Student: How can a binder cover exposed hydrocarbon while also satisfying the charged and polar groups around it? That is the problem at this site on ribonuclease P protein component 2.

The target sequence is: MADKPKTLPPTLREKKRYLAFEIISEKPLRFDAIVDAFWNALLTLLGELGTARTNVWFVKDAWDEKRQRGLVRCGHVQVENVRVALALITSIGGVRVIPHSLGVSGTMEGARKKFLGERTLKDFADET

The starting minibinder is: QFSEEEEERRREIRKREYRAIFKFFLNRMRQLLKKAKEQGNDYAEYVRKFLRTFAKYSRKFDKLSDEELEELLREMLKFLRKKEELLNQ

Predicted starting complex, target first:
């Protein structure tokens, strides 16, 4: 019985990408409000089917409320769609915003270090 | 901090993001035109006219205000969503 499917080679599987972003605004915004606005923008841009195809996942534990920076994961072919949806958001809860795409990484750790300013344990050890 | 340098940085970020959306929408309109032509759809010439109209803003882009850019992008999206729905029936 073939109850364990073969995995595709890495080059043939849908790869994930992490888009790092910042929400520039006069008032800090809650993660939940940003996520809701992001979903609405995706639906506006792509419709329901297109939104589902993005495989978007918002990384709650990467959200930095003070700096208003976070990560969103999506399929690698969907990065431009997700970036454009983010940029379409002009206000959240009556507060004017300027969404800013900081960059894209293939790993969460890479995105955190490169774009969110998070230090690794190695970084701390190098300072001692 | 909202120094003059920070305000300029924010304007540059906003303009760069709006330009990316504009180019993305133009590319979708070009794909829509291709699809309409392949289907022999009567809307192909209509799509081409609007694509030409919106593309003219490429040269003016840096001179448009934020409000004008936001209105332009909104109108482009409305056009795309409406015509993509008609062609995907």
């Amino acid at each position: 019985m073939a109850d364990k499917p073969k995995t595709l080679p890495p080059t043939l599987r849908e790869k994930k990408r992490y888009l790092a972003f910042e929400i520039i605004s006069e008032k800090p915004l809650r993660f939940d409000a940003i996520v809701d606005a992001f979903w609405n923008a995706l639906l506006t841009l792509l419709g329901e089917l297109g939104t589902a195809r993005t495989n978007v996942w918002f990384v709650k534990d990467a959200w930095d409320e003070k700096r208003q920076r976070g990560l969103v994961r999506c399929g690698h072919v969907q990065v431009e769609n997700v970036r454009v949806a983010l940029a379409l958001i002009t206000s959240i809860g009556g507060v004017r915003v300027i969404p800013h795409s900081l960059g894209v990484s293939g790993t969460m750790e890479g995105a955190r270090k490169k774009f969110l300013g998070e230090r690794t344990l190695k970084d701390f050890a190098d300072e001692t | 901090q909202f120094s003059e340098e920070e305000e300029e940085r924010r304007r540059e970020i906003r303009k760069r993001e709006y330009r990316a959306i504009f180019k993305f929408f133009l590319n979708r309109m070009r794909q829509l035109l291709k699809k309409a032509k392949e289907q022999g759809n009567d809307y192909a010439e209509y799509v081409r006219k609007f694509l030409r109209t919106f593309a003219k803003y490429s040269r003016k882009f840096d001179k448009l205000s934020d409000e004008e850019l936001e209105e332009l992008l909104r109108e482009m999206l409305k056009f795309l969503r409406k015509k993509e729905e008609l062609l995907n029936q």

Tutor: Binder helices 1 and 3 face a nonpolar patch formed by the target's Leu45, Val84, Ala87 and Leu88, and helix 1 also lies against strands bearing Ile24, Ile98 and His100. All structures and binding effects here are computed by a model, not measured in a laboratory.

Student: With the starting design as the baseline, what does F2H do?

Tutor: By the model, binding is about as likely as before. In the binder's opening loop, histidine keeps phenylalanine's contact with target Glu26 and adds a hydrogen bond, to no evident benefit. The baseline stays.

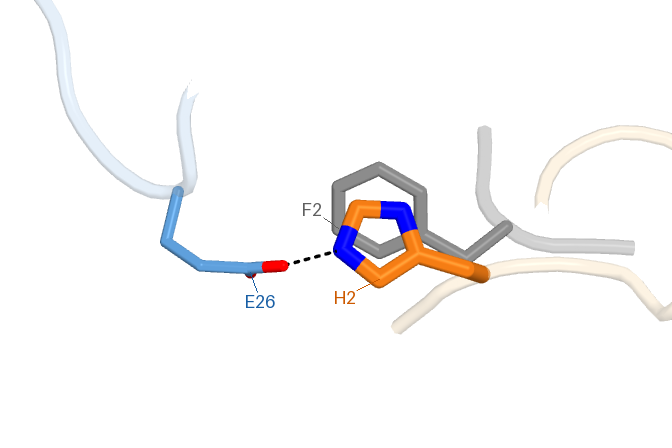
F2H beside target Glu26, with the old side chain gray, the new one orange and the target blue. The close-ups each come from a single predicted structure, whose polar contacts are dashed; a bond that most other predictions lack is treated as absent in the text.

Student: What about R28M?

Tutor: This variant is far less likely to bind, by the model. Arg28 in binder helix 1 only grazes target Leu45, yet with methionine the binder cannot be placed reliably. So faint a contact doesn't explain the loss.

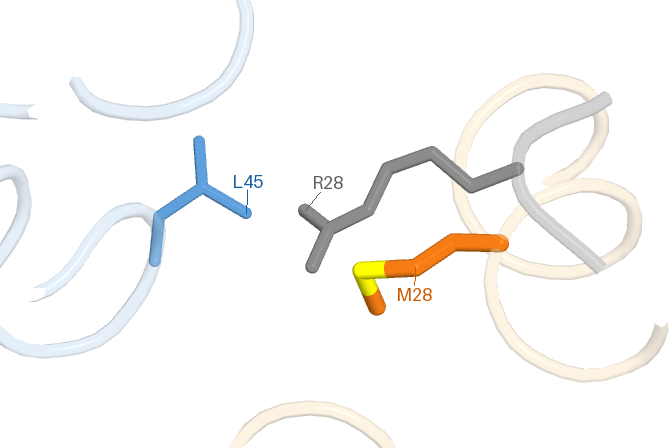
R28M near target Leu45.

Student: And R28Q/L77K?

Tutor: Predicted binding becomes far less likely, with no dependable arrangement of the complex. Leu77 in binder helix 3 rests against target Leu45, where a charge is probably unwelcome, but either mutation could be responsible.

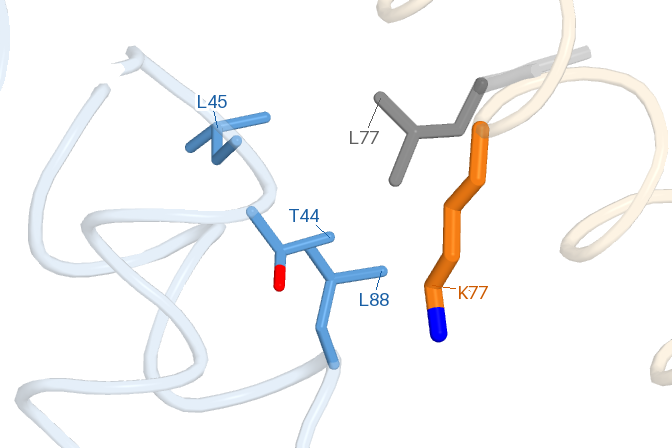
L77K laid onto the earlier design's pose, with target Thr44, Leu45 and Leu88.

Student: How does R9L fare?

Tutor: The model makes it less likely to bind. Arg9 in binder helix 1 brushes target Ile24 and His100, whereas leucine settles against target Leu121. A new hydrophobic contact is no guarantee of improvement.

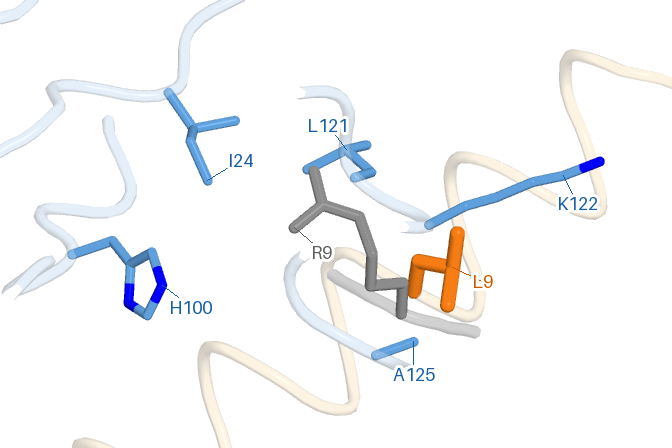
R9L with target Ile24, His100 and Leu121.

Student: What happens with I13L?

Tutor: Binding is far less likely in the prediction. Ile13 in binder helix 1 lies against target His100, and leucine leaves the binder's placement uncertain. The two are isomers, so the position of the branch probably matters.

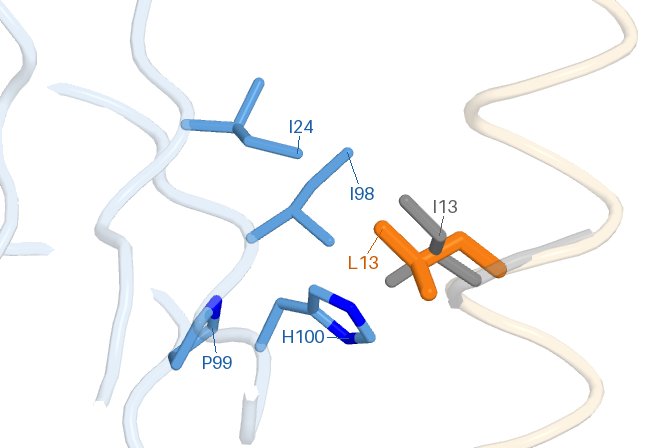
I13L with target Ile24, Ile98 and His100.

Student: And F24Y?

Tutor: This one is more likely to bind, by the model, and becomes the baseline. The ring, on binder helix 1, stays against target Glu80 and Val84, and tyrosine adds a hydrogen bond to target Asn81. Its hydroxyl seems to suit the patch's polar rim.

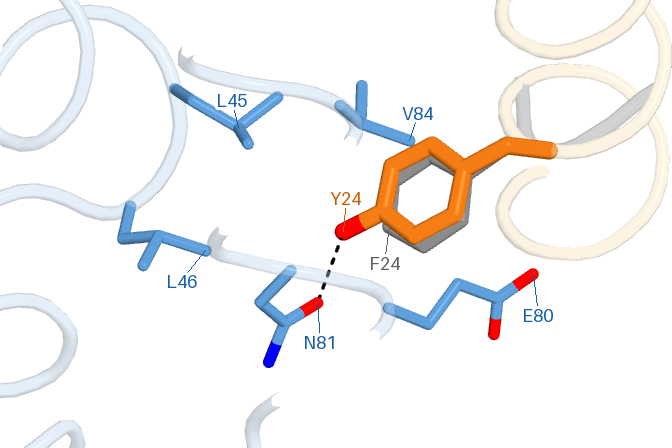
F24Y with target Glu80, Asn81 and Val84.

Student: What does L77V do?

Tutor: It leaves the design far less likely to bind, by the model. Binder Leu77 sits against target Thr44 and Leu45, while valine only skims Thr44. The shorter side chain apparently cannot span the gap.

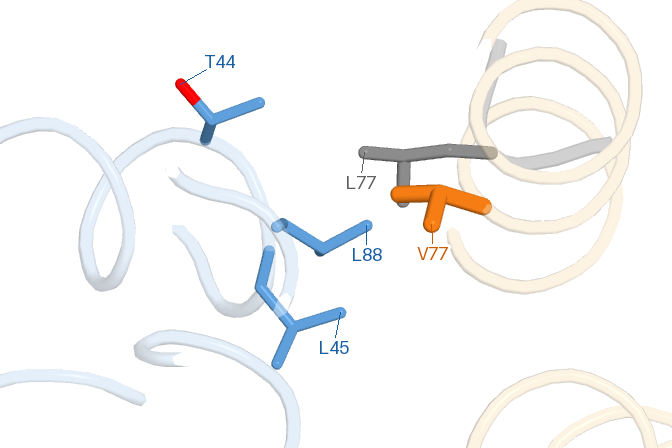
L77V with target Thr44, Leu45 and Leu88.

Student: How about I21V/R81W?

Tutor: The predicted chance of binding is essentially unchanged, so neither is kept. In binder helix 1, Val21 retains target Val84 and Leu88 but loses Ala87. In helix 3, Trp81 trades arginine's hydrogen bond to the target's Leu46 backbone for one to the Thr44 backbone, and covers Leu46 and Gly47. Target Leu45 gains binder Tyr24 but loses Leu77, so gains and losses may cancel.

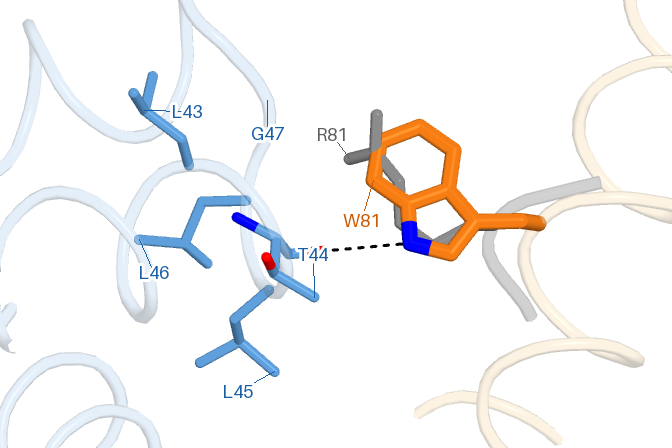
R81W with target Thr44, Leu46 and Gly47.

Student: And E17Q/R28K?

Tutor: Together they make binding less likely, by the model. Binder Glu17 and Arg28, both in helix 1, hydrogen-bond to the target backbone at Ser101 and Leu45, respectively. Gln17 instead touches target Ala87, and Lys28 scarcely reaches Asn81. Losing those bonds plausibly outweighs a new salt bridge between binder Arg9 and target Glu22.

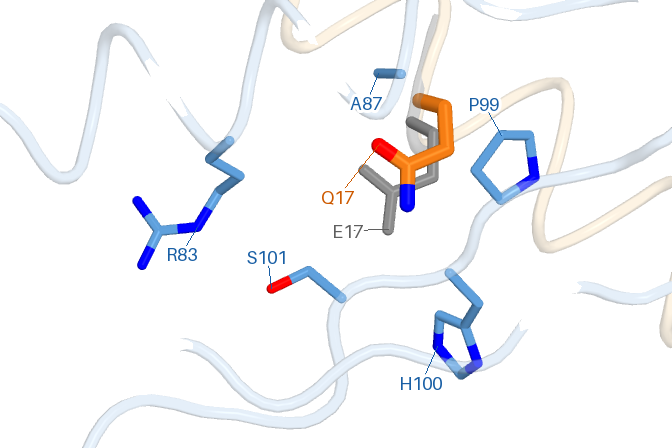
E17Q with target Arg83, Ala87 and Ser101.

Student: What comes of L77F?

Tutor: The model finds it far less likely to bind and offers no trustworthy complex. Leucine fits against target Thr44 and Leu45, where a rigid aromatic ring may be too bulky.

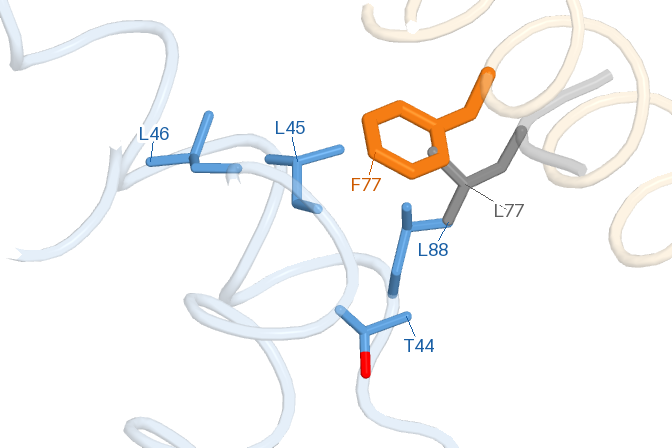
L77F with target Thr44, Leu45 and Leu88.

Student: And R14Q/L77I?

Tutor: That pair is far less likely to bind in the prediction. Gln14 in binder helix 1 keeps target Ile98 and removes a positive charge near target Arg96, which looks harmless. Ile77, however, leaves target Thr44 and Leu45 for Leu88, while binder Arg81 gains a hydrogen bond to the target's Leu43 backbone. The other variants at position 77 cast suspicion on L77I, though it isn't isolated.

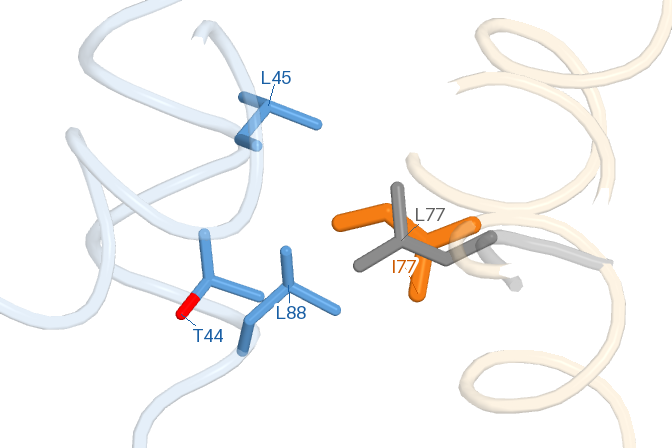
L77I with target Thr44, Leu45 and Leu88.

Student: What about R10L/D66A?

Tutor: It is about equally likely to bind, by the model, and the baseline stands. Leu10 in binder helix 1 touches target Ile24 and Ile98 as arginine does, suggesting that hydrocarbon is what counts there. Ala66 in helix 3 gives up a marginal contact with target Arg96, whose salt bridge switches from binder Glu70 to Glu7.

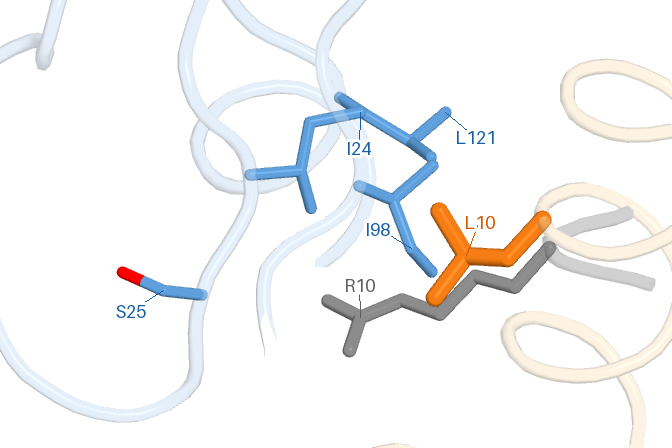
R10L with target Ile24 and Ile98.

Student: How does E70L/R81Q fare?

Tutor: Modelled binding is far less likely, and no convincing complex emerges. In binder helix 3, Glu70 touches target Thr90 and forms a salt bridge with Arg96, while binder Arg81 hydrogen-bonds to the target's Leu46 backbone. Replacing both may unmoor the helix, but their effects can't be separated.

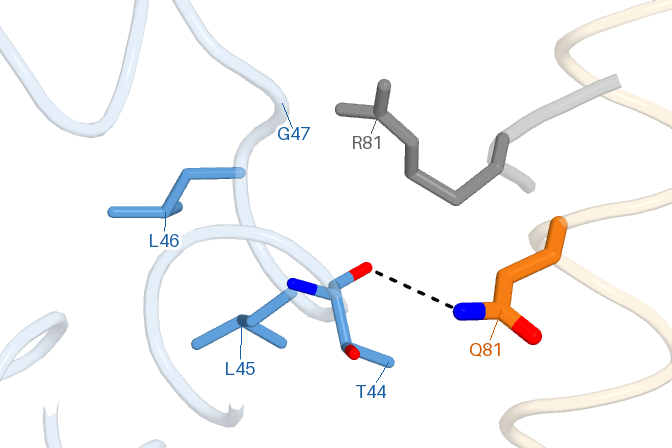
R81Q with target Thr44, Leu45 and Leu46.

Student: And A20F?

Tutor: Binding becomes more likely, by the model, so this mutation joins F24Y in the baseline. Ala20 in binder helix 1 makes no lasting contact, whereas phenylalanine reaches target Glu80, Arg83 and Val84. The ring probably covers valine and the hydrocarbon stems of the charged residues. Binder Arg16 also gains a hydrogen bond to target His100, though it nears the positive Arg83.

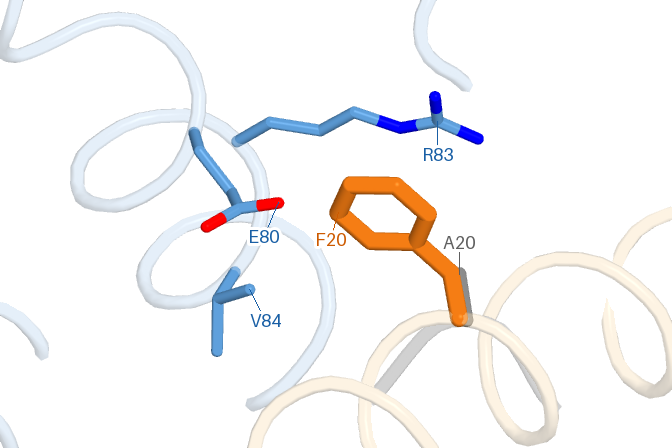
A20F with target Glu80, Arg83 and Val84.

Student: What does R10V/I21Y do?

Tutor: The variant is predicted to be far less likely to bind. Binder Val10 keeps target Ile98 but loses Ile24. Binder Tyr21 keeps target Val84 and Leu88 but loses Ala87, and binder Phe25 comes off Leu88. Valine may be too short, tyrosine too large, or both.

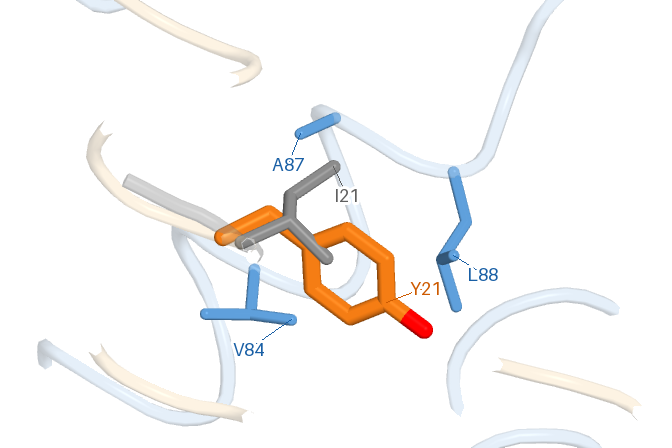
I21Y with target Val84, Ala87 and Leu88.

Student: And R10Y/I21A?

Tutor: By the model, it is more likely to bind, and both mutations enter the baseline. Binder Tyr10 holds target Ile24 and Ile98, while Ala21 retains only target Val84. Binder Phe2, Tyr24 and Leu73 gain contacts with target Ser25, Leu45 and Leu88, respectively. Alanine may let its neighbours settle closer, but neither mutation can be credited alone.

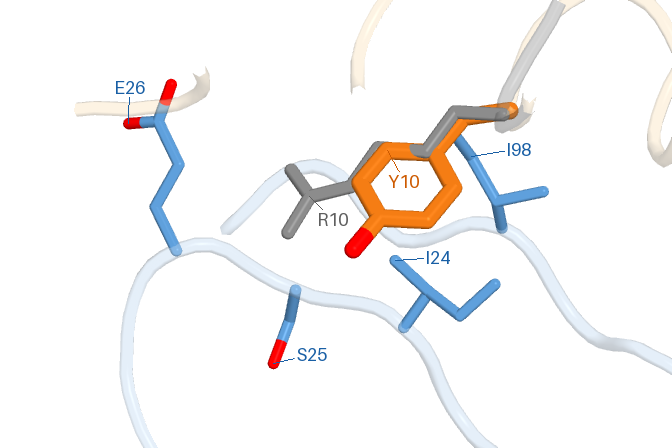
R10Y with target Ile24, Ser25 and Ile98.

Student: What about A21Q?

Tutor: Glutamine makes predicted binding less likely, so alanine stays. The contact shifts from target Val84 to Ala87, while binder Glu70 and Leu73 part from target Thr90 and Leu88. The longer polar side chain may nudge helix 3 away.

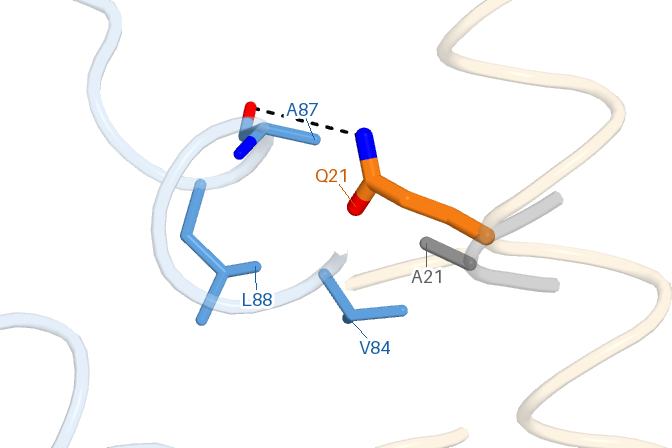
A21Q with target Val84, Ala87 and Leu88.

Student: Which design comes out best overall?

Tutor: The one carrying R10Y/A20F/I21A/F24Y. By the model, it is far more likely to bind than the start, and its interface is confidently predicted.

Its sequence is: QFSEEEEERYREIRKREYRFAFKYFLNRMRQLLKKAKEQGNDYAEYVRKFLRTFAKYSRKFDKLSDEELEELLREMLKFLRKKEELLNQ

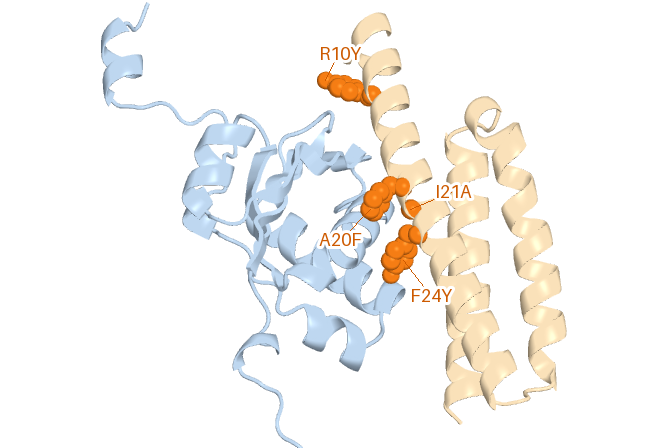
The final complex, with the target pale blue, the binder pale orange and the side chains changed from the start as orange spheres.

Student: So what does this target want from a binder?

Tutor: The predictions favor aromatic rings around target Val84: binder Phe20 beside target Glu80 and Arg83, and Tyr24 hydrogen-bonding to target Asn81. They favor particular aliphatic shapes too, with binder Ile13 on target His100 and binder Leu77 on target Thr44 and Leu45. Judging from paired mutations, binder position 10 should reach both target Ile24 and Ile98, and position 21 does well with a modest nonpolar side chain.

They also favor keeping binder Glu17 and Arg28, which bond to the target backbone, and more tentatively Glu70 and a hydrogen-bond donor such as arginine or tryptophan at 81. They argue against glutamine, and possibly tyrosine, at 21, against leucine at 9, and against even conservative replacements of Ile13 or Leu77.